Student: The target, Mobilization protein, offers a helical surface where leucines, valines and a phenylalanine lie among charged and polar residues. How does a minibinder cover the greasy part while accommodating the charges around it?

Target sequence: MARKSIEQRLAELEAQRSALKARLSKQDRTNDTRRKVLLGALVLHRLENANDPEFTKRLGDWLRRELPGFLTRENDKALFADLLGSQPANAPENSNGTEASS

Starting minibinder, 77 residues: SAASDENLSPEEKRELKAYIERQLREYAKSKEEAKRKRAAARDDEEAVELNTLKIVLYSILIDGYAEFIEDLEEMLQ

Predicted structure:
Amino acid sequence: MARKSIEQRLAELEAQRSALKARLSKQDRTNDTRRKVLLGALVLHRLENANDPEFTKRLGDWLRRELPGFLTRENDKALFADLLGSQPANAPENSNGTEASS
Amino acid sequence: SAASDENLSPEEKRELKAYIERQLREYAKSKEEAKRKRAAARDDEEAVELNTLKIVLYSILIDGYAEFIEDLEEMLQ
Repeated sequence: MARKSIEQRLAELEAQRSALKARLSKQDRTNDTRRKVLLGALVLHRLENANDPEFTKRLGDWLRRELPGFLTRENDKALFADLLGSQPANAPENSNGTEASS
Repeated sequence: SAASDENLSPEEKRELKAYIERQLREYAKSKEEAKRKRAAARDDEEAVELNTLKIVLYSILIDGYAEFIEDLEEMLQ
């Protein structure tokens, strides 16, 4: 049986720690994704089942106001191109939700 | 391996993955339907708005489920 050096034992311990960190990080990322999906599903459920055109309009208006300033990457902005049109140049006049200047 | 999510057996993880894949296919079908309805809506502003929001939300769910599937595949390694 080969004797393990102190350096071999430290390397084995470091490998164990790294594997544990990877599992914990993966679990956290999985939970994060699940929360995002569940929130999206909740909104979609409301849109499909409430038959509430005013909610639909207010949600769309709110997203058009908030997303342009929130999104920084062009790839992210492209995901919402149909919703946003081309640019956030004019906020809809309606709103309590918009106190910001521009 | 004692992490809480690893209480699921590999068989249970495969079943969860298969369930999520079915949901992803259903969302993809619903996204395509929303695209057709928006294109057909013309000047019906309520229908255009509803289906525009549906397209965005289905896209978000599809992307999230695809990421979730990748995570499950890594756990099955």

Tutor: We can compare each candidate with the baseline, meaning the best design so far. All structures and changes in binding here are computed, not measured.

Student: The first candidate is D5L/R42P, both in binder loops. D5 grazes target Q27 and N31, while R42 has no lasting contact. What happens?

Tutor: Predicted affinity rises, and both mutations enter the baseline. L5 brushes target T30 and R34, and P42 stays off the interface. Proline may stiffen its loop, but such faint contacts explain little, and neither mutation can be credited alone.

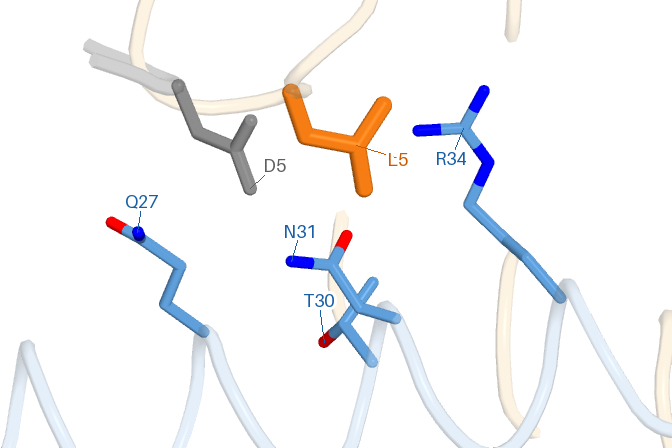
D5L beside target Q27, T30, N31 and R34, with the old side chain gray, the new one orange and target residues blue. Throughout, dashed lines are the polar contacts of just the one model drawn; some don't hold up in repeat predictions, and the text doesn't count them.

Student: What about E46L/V56R, in the binder's second helix? E46 rests on target P53, and V56 on target F80.

Tutor: The pair is predicted to impair binding severely and is dropped. No reliable bound arrangement emerges. Pushing arginine's charge against a hydrophobic patch is a plausible cause, though losing E46 may contribute.

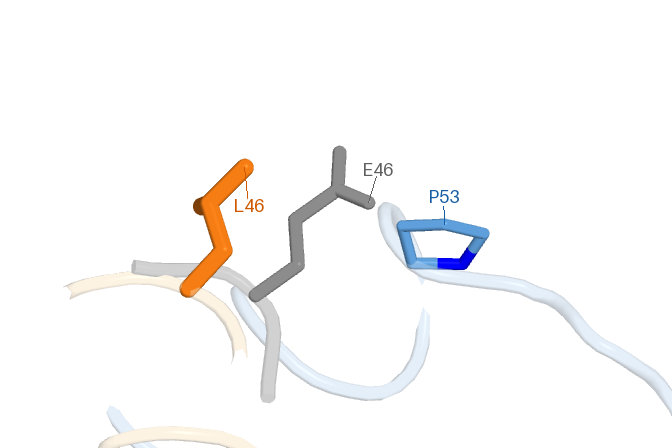
E46L near target P53, superimposed on the baseline pose.

Student: And E46W alone, replacing the glutamate that meets target P53?

Tutor: It is computed to be unfavorable, so E46 stays. Tryptophan still lies against P53 but finds no further partner. This position may suit a small charged group better than a large aromatic ring.

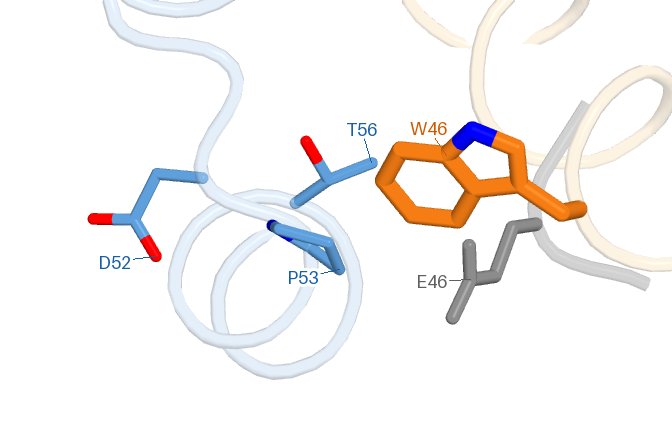
E46W with target D52, P53 and T56.

Student: L53K/V56M changes the middle of that helix. L53 sits among target L47, T56, L59 and G60, and V56 touches target F80.

Tutor: Predicted affinity falls steeply, and the baseline stands. The binder cannot be placed with confidence. Burying lysine in a largely nonpolar hollow is the likelier problem, although this pair does not separate the two mutations.

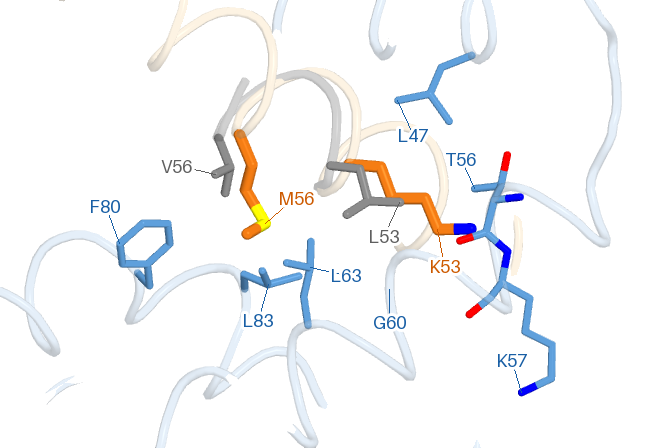
L53K/V56M overlaid on the baseline pose, with target L47, T56, K57, G60, L63, F80 and L83.

Student: How does E6K/V56F fare? The binder's loop residue E6 leans on target Q27, and V56 on target F80.

Tutor: The predicted effect is strongly negative, so neither is kept. There is no dependable pose to inspect. A rigid phenyl ring might crowd the space beside F80, or the charge reversal might be costly in the loop.

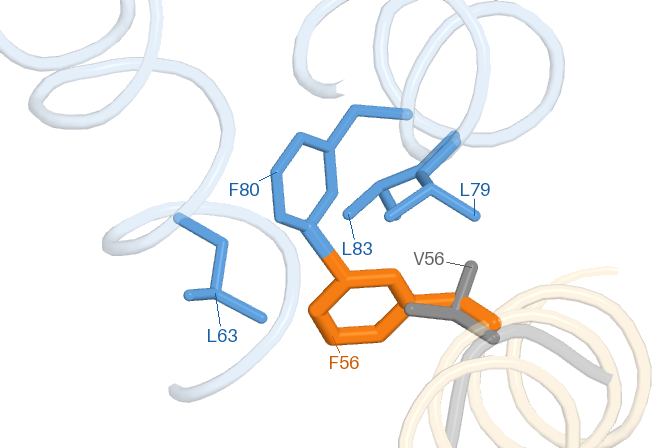
V56F among target L63, L79, F80 and L83.

Student: Take E49Q/L57M, in the second helix. E49 touches target T56 and forms a salt bridge with target R64, but lies near the target's like-charged D61. L57 covers target V43 and L44.

Tutor: This candidate is predicted to impair binding and is set aside. Q49 meets target K57 instead of its old partners. M57 keeps V43 and L44 and adds target G40, while binder K54 loses its contact with L44. The lost salt bridge may outweigh any relief from repulsion, though methionine could share the blame.

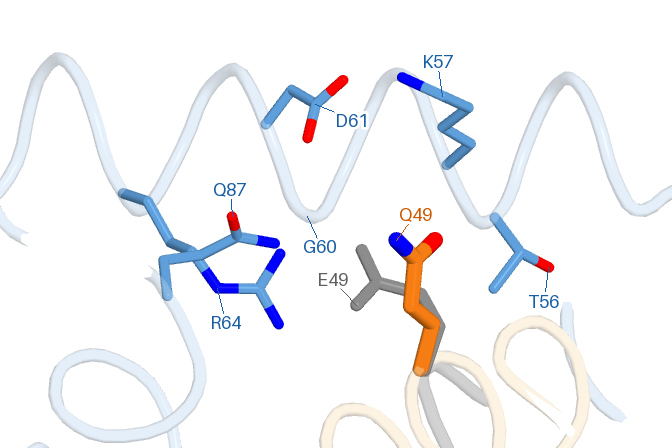
E49Q with target T56, K57, G60, D61, R64 and Q87.

Student: In the binder's first helix, R38 forms a salt bridge with target D82. What does R38K do?

Tutor: Predicted affinity is essentially unchanged, and the baseline keeps arginine. Lysine preserves the bridge, and binder E67 gains a hydrogen bond to target T33. Either positive side chain seems able to serve D82.

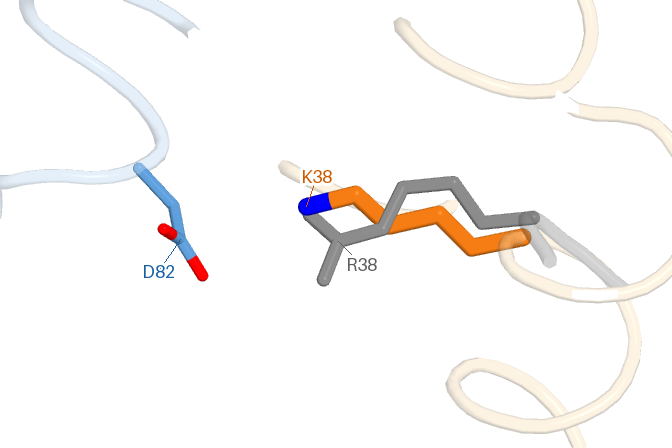
R38K opposite target D82.

Student: E49K reverses the charge that sits against target T56, close to D61 and paired with R64. How does that turn out?

Tutor: It is computed to be highly unfavorable, and E49 remains. No convincing complex is predicted. Lysine could in principle attract D61, but it would also repel R64, which suggests that the arginine is the more important neighbor.

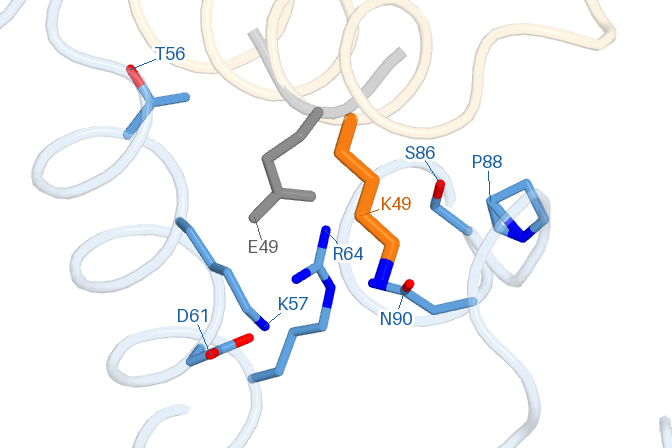
E49K placed on the baseline pose, with target T56, K57, D61, R64, S86, P88 and N90.

Student: What of V56M/Y58M, in the second helix? V56 contacts target F80, while Y58 lies on target L44 and hydrogen-bonds to target E48.

Tutor: Together they are predicted to improve binding, and both join the baseline. M56 reaches target L63 as well as F80. M58 retains L44 without the hydrogen bond, and binder Y27 now meets L44 too. Flexible nonpolar side chains may fit this surface more closely, but their separate contributions are unknown.

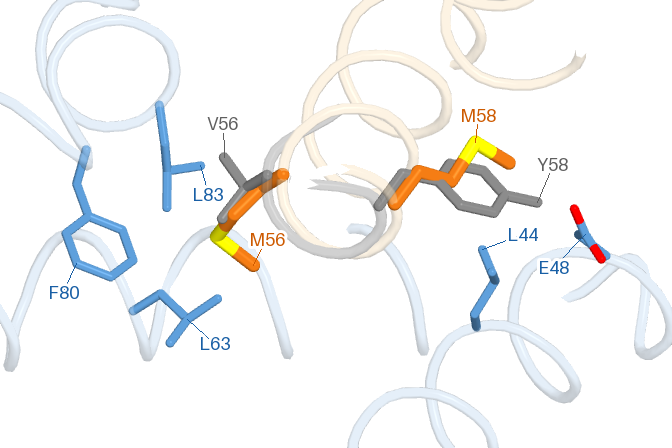
V56M/Y58M with target L44, E48, L63, F80 and L83.

Student: E45I/F68A alters two distant spots on that helix. E45 has no regular partner, and F68 lies against target R34.

Tutor: Predicted affinity falls, so the baseline is retained. Neither new residue holds a target contact, although binder D71 gains one with target K26. Removing the phenyl ring probably costs useful packing, but an effect of E45I cannot be excluded.

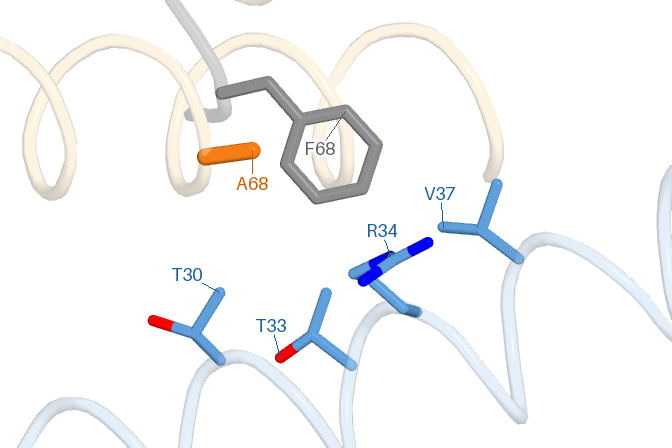
F68A beside target T30, T33, R34 and V37.

Student: And A3K/E46F? The binder's loop residue A3 makes no consistent contact, and E46 sits on target P53.

Tutor: The predicted effect is negative, and neither carries forward. K3 skims target N31, while F46 touches target T56 as well as P53. As with tryptophan, an aromatic ring may be a poor exchange for this glutamate, though A3K complicates the comparison.

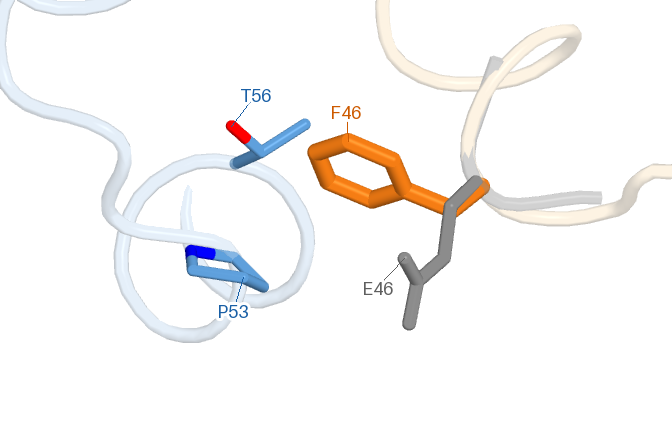
E46F next to target P53 and T56.

Student: Consider L53M/Y65F, in the second helix. L53 nestles among target L47, T56, L59 and G60, and Y65 rests on target V37.

Tutor: Predicted affinity falls sharply, and the pair is discarded. With no trustworthy pose, contacts cannot explain why. Leucine's branched shape, tyrosine's hydroxyl or both may matter, however conservative the substitutions look.

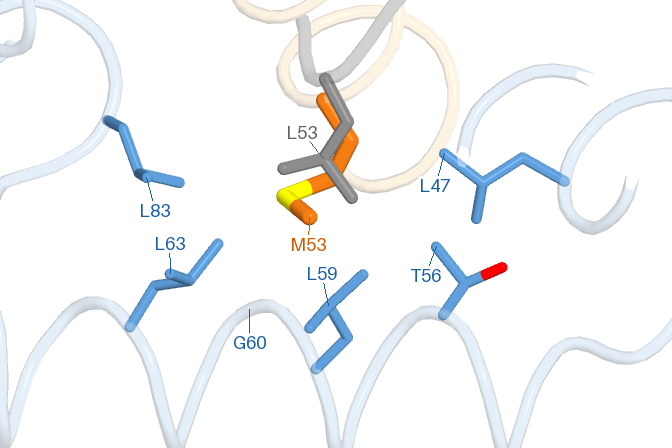
L53M among target L47, T56, L59, G60, L63 and L83.

Student: L53E/F68R replaces that same leucine, along with the phenylalanine against target R34. What is predicted?

Tutor: A large negative effect, which leaves the baseline in place. The binding geometry is uncertain. Glutamate would presumably give up water to enter a nonpolar site, and arginine would bring a like charge toward R34, so either could hurt.

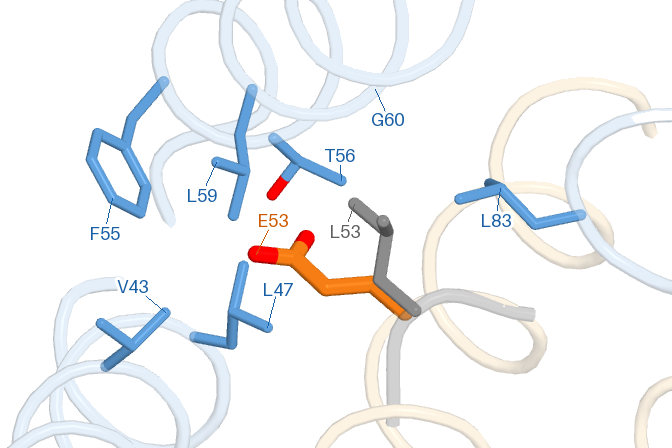
L53E mapped onto the baseline pose, with target V43, L47, F55, T56, L59, G60 and L83.

Student: What about R38K/L53M? R38 pairs with target D82, and L53 again contacts target L47, T56, L59 and G60.

Tutor: The combination is computed to be unfavorable and is not adopted. K38 keeps its bridge. M53 touches target L59, G60 and L63 but leaves L47 and T56, and binder M56 loses L63. Binder L5, E49 and T52 gain contacts with target T30, K57 and D82, respectively. Since R38K alone is neutral on an earlier baseline, methionine's altered fit is the likely cost.

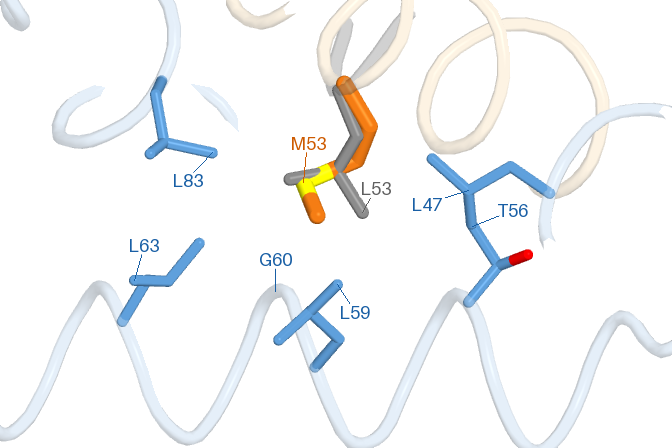
L53M surrounded by target L47, T56, L59, G60, L63 and L83.

Student: How does R38H compare with the arginine that bridges to target D82?

Tutor: It is predicted to impair binding, so R38 stays. Histidine makes no stable target contact. Being shorter and mostly uncharged at neutral pH, it probably lacks the reach and charge that arginine and lysine share.

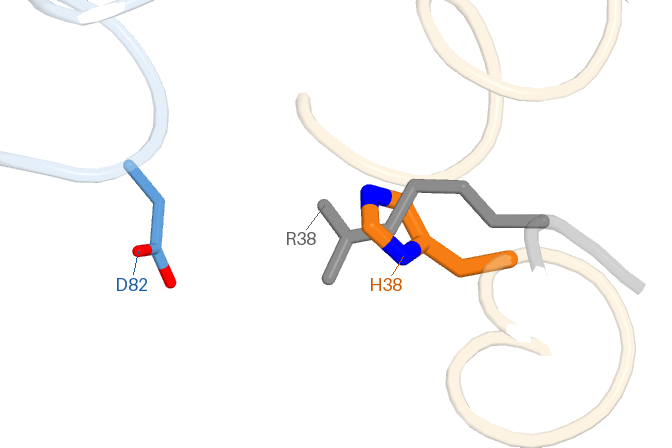
R38H near target D82.

Student: I20D is in the binder's first helix, where I20 has no persistent contact with the target. What follows?

Tutor: The predicted effect is positive, and D20 becomes part of the baseline. It forms a salt bridge with target R34. Elsewhere, binder F68 gains target V37, while M56 loses target L63. The new charge pair is the likeliest explanation, since it draws a previously idle position into the interface.

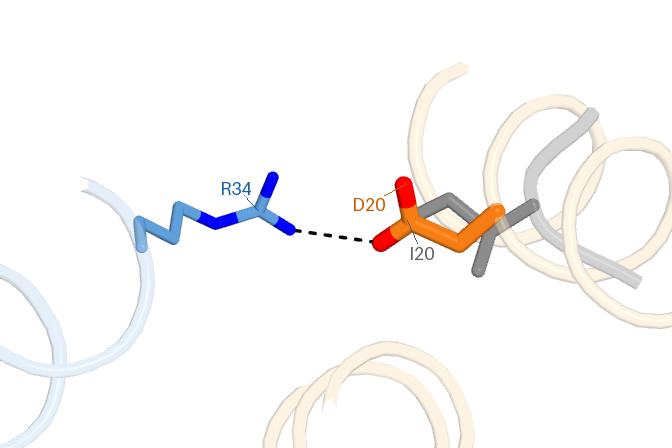
I20D with target R34.

Student: And E67Q, in the second helix, where E67 only brushes target T33?

Tutor: Predicted binding stays about level, and the baseline keeps E67. Glutamine has no sustained target contact, which suggests that this marginal position contributes little with either side chain.

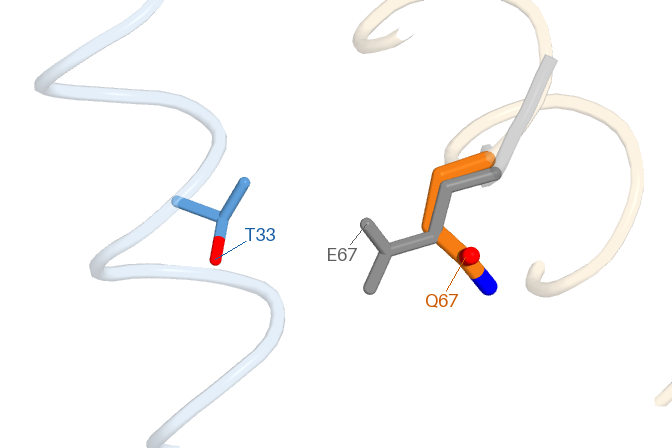
E67Q beside target T33.

Student: What does E46Q/L57S do? E46 meets target P53, and L57 spans target V43 and L44.

Tutor: It is computed to be very unfavorable, and neither mutation is retained. Q46 still touches P53, but S57 keeps only L44. Binder T52, K54 and M56 pick up target D82, L47 and L63, respectively. A small polar serine probably leaves the hydrophobic surface poorly covered, although E46Q may add to the loss.

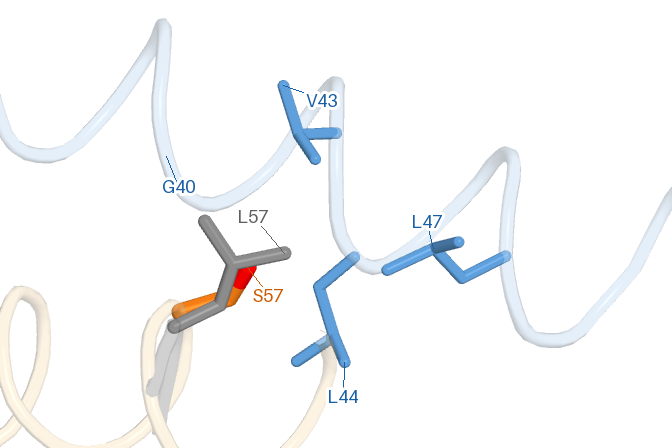
L57S with target G40, V43, L44 and L47.

Student: In A3L/K54R, the loop's A3 lightly touches target N31. K54, in the second helix, lies against target L44 and E48 and forms a salt bridge with the latter.

Tutor: There is no appreciable change in predicted affinity, so the baseline holds. L3 settles against N31, and R54 reproduces lysine's contacts, including the bridge. Preserving the positive charge appears sufficient, and the closer loop contact brings no evident benefit.

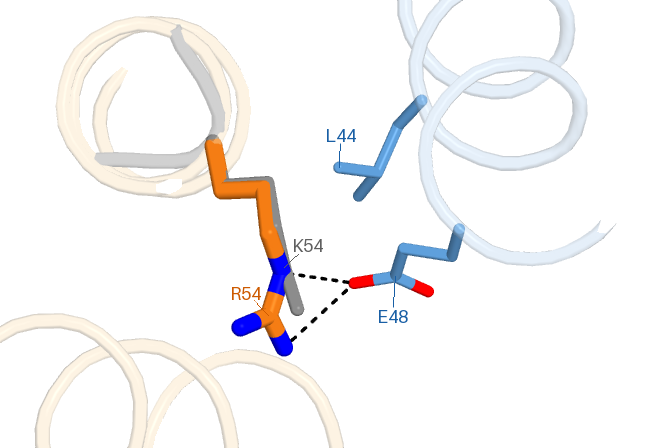
K54R alongside target L44 and E48.

Student: Which design comes out best overall?

Tutor: The one carrying D5L/I20D/R42P/V56M/Y58M. Its predicted binding is far better than that of the start, and its interface is modelled with confidence.

Final sequence: SAASLENLSPEEKRELKAYDERQLREYAKSKEEAKRKRAAAPDDEEAVELNTLKIMLMSILIDGYAEFIEDLEEMLQ

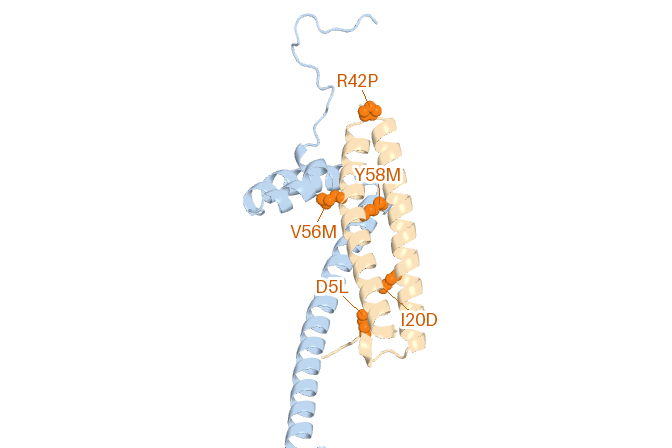
The whole final complex, with the target pale blue, the binder pale orange and side chains that differ from the start as orange spheres.

Student: So what does this target want from a binder?

Tutor: The predictions favor a mostly nonpolar face along the binder's second helix. Leucine suits position 53, against target L47, T56 and G60, and position 57, against target V43 and L44. Methionines at 56 and 58 are favored as a pair, covering target F80, L83 and L44 in the final model. Binder L50, T52 and L61 extend this face, and the aromatic Y65 and F68 meet the region around target V37.

Around that core, the predictions favor complementary charges. Acidic binder residues at 20 and 49 face target R34 and R64, and arginine or lysine at 38 and 54 faces target D82 and E48. Binder E6 also pairs with target R23, and D71 and E74 with target K26.

On the binder, the predictions argue against lysine at 49, histidine at 38 and aromatic residues at 46. With less certainty, because those mutations come in pairs, they also disfavor charge or methionine at 53, arginine or phenylalanine at 56, and small side chains at 57 or 68.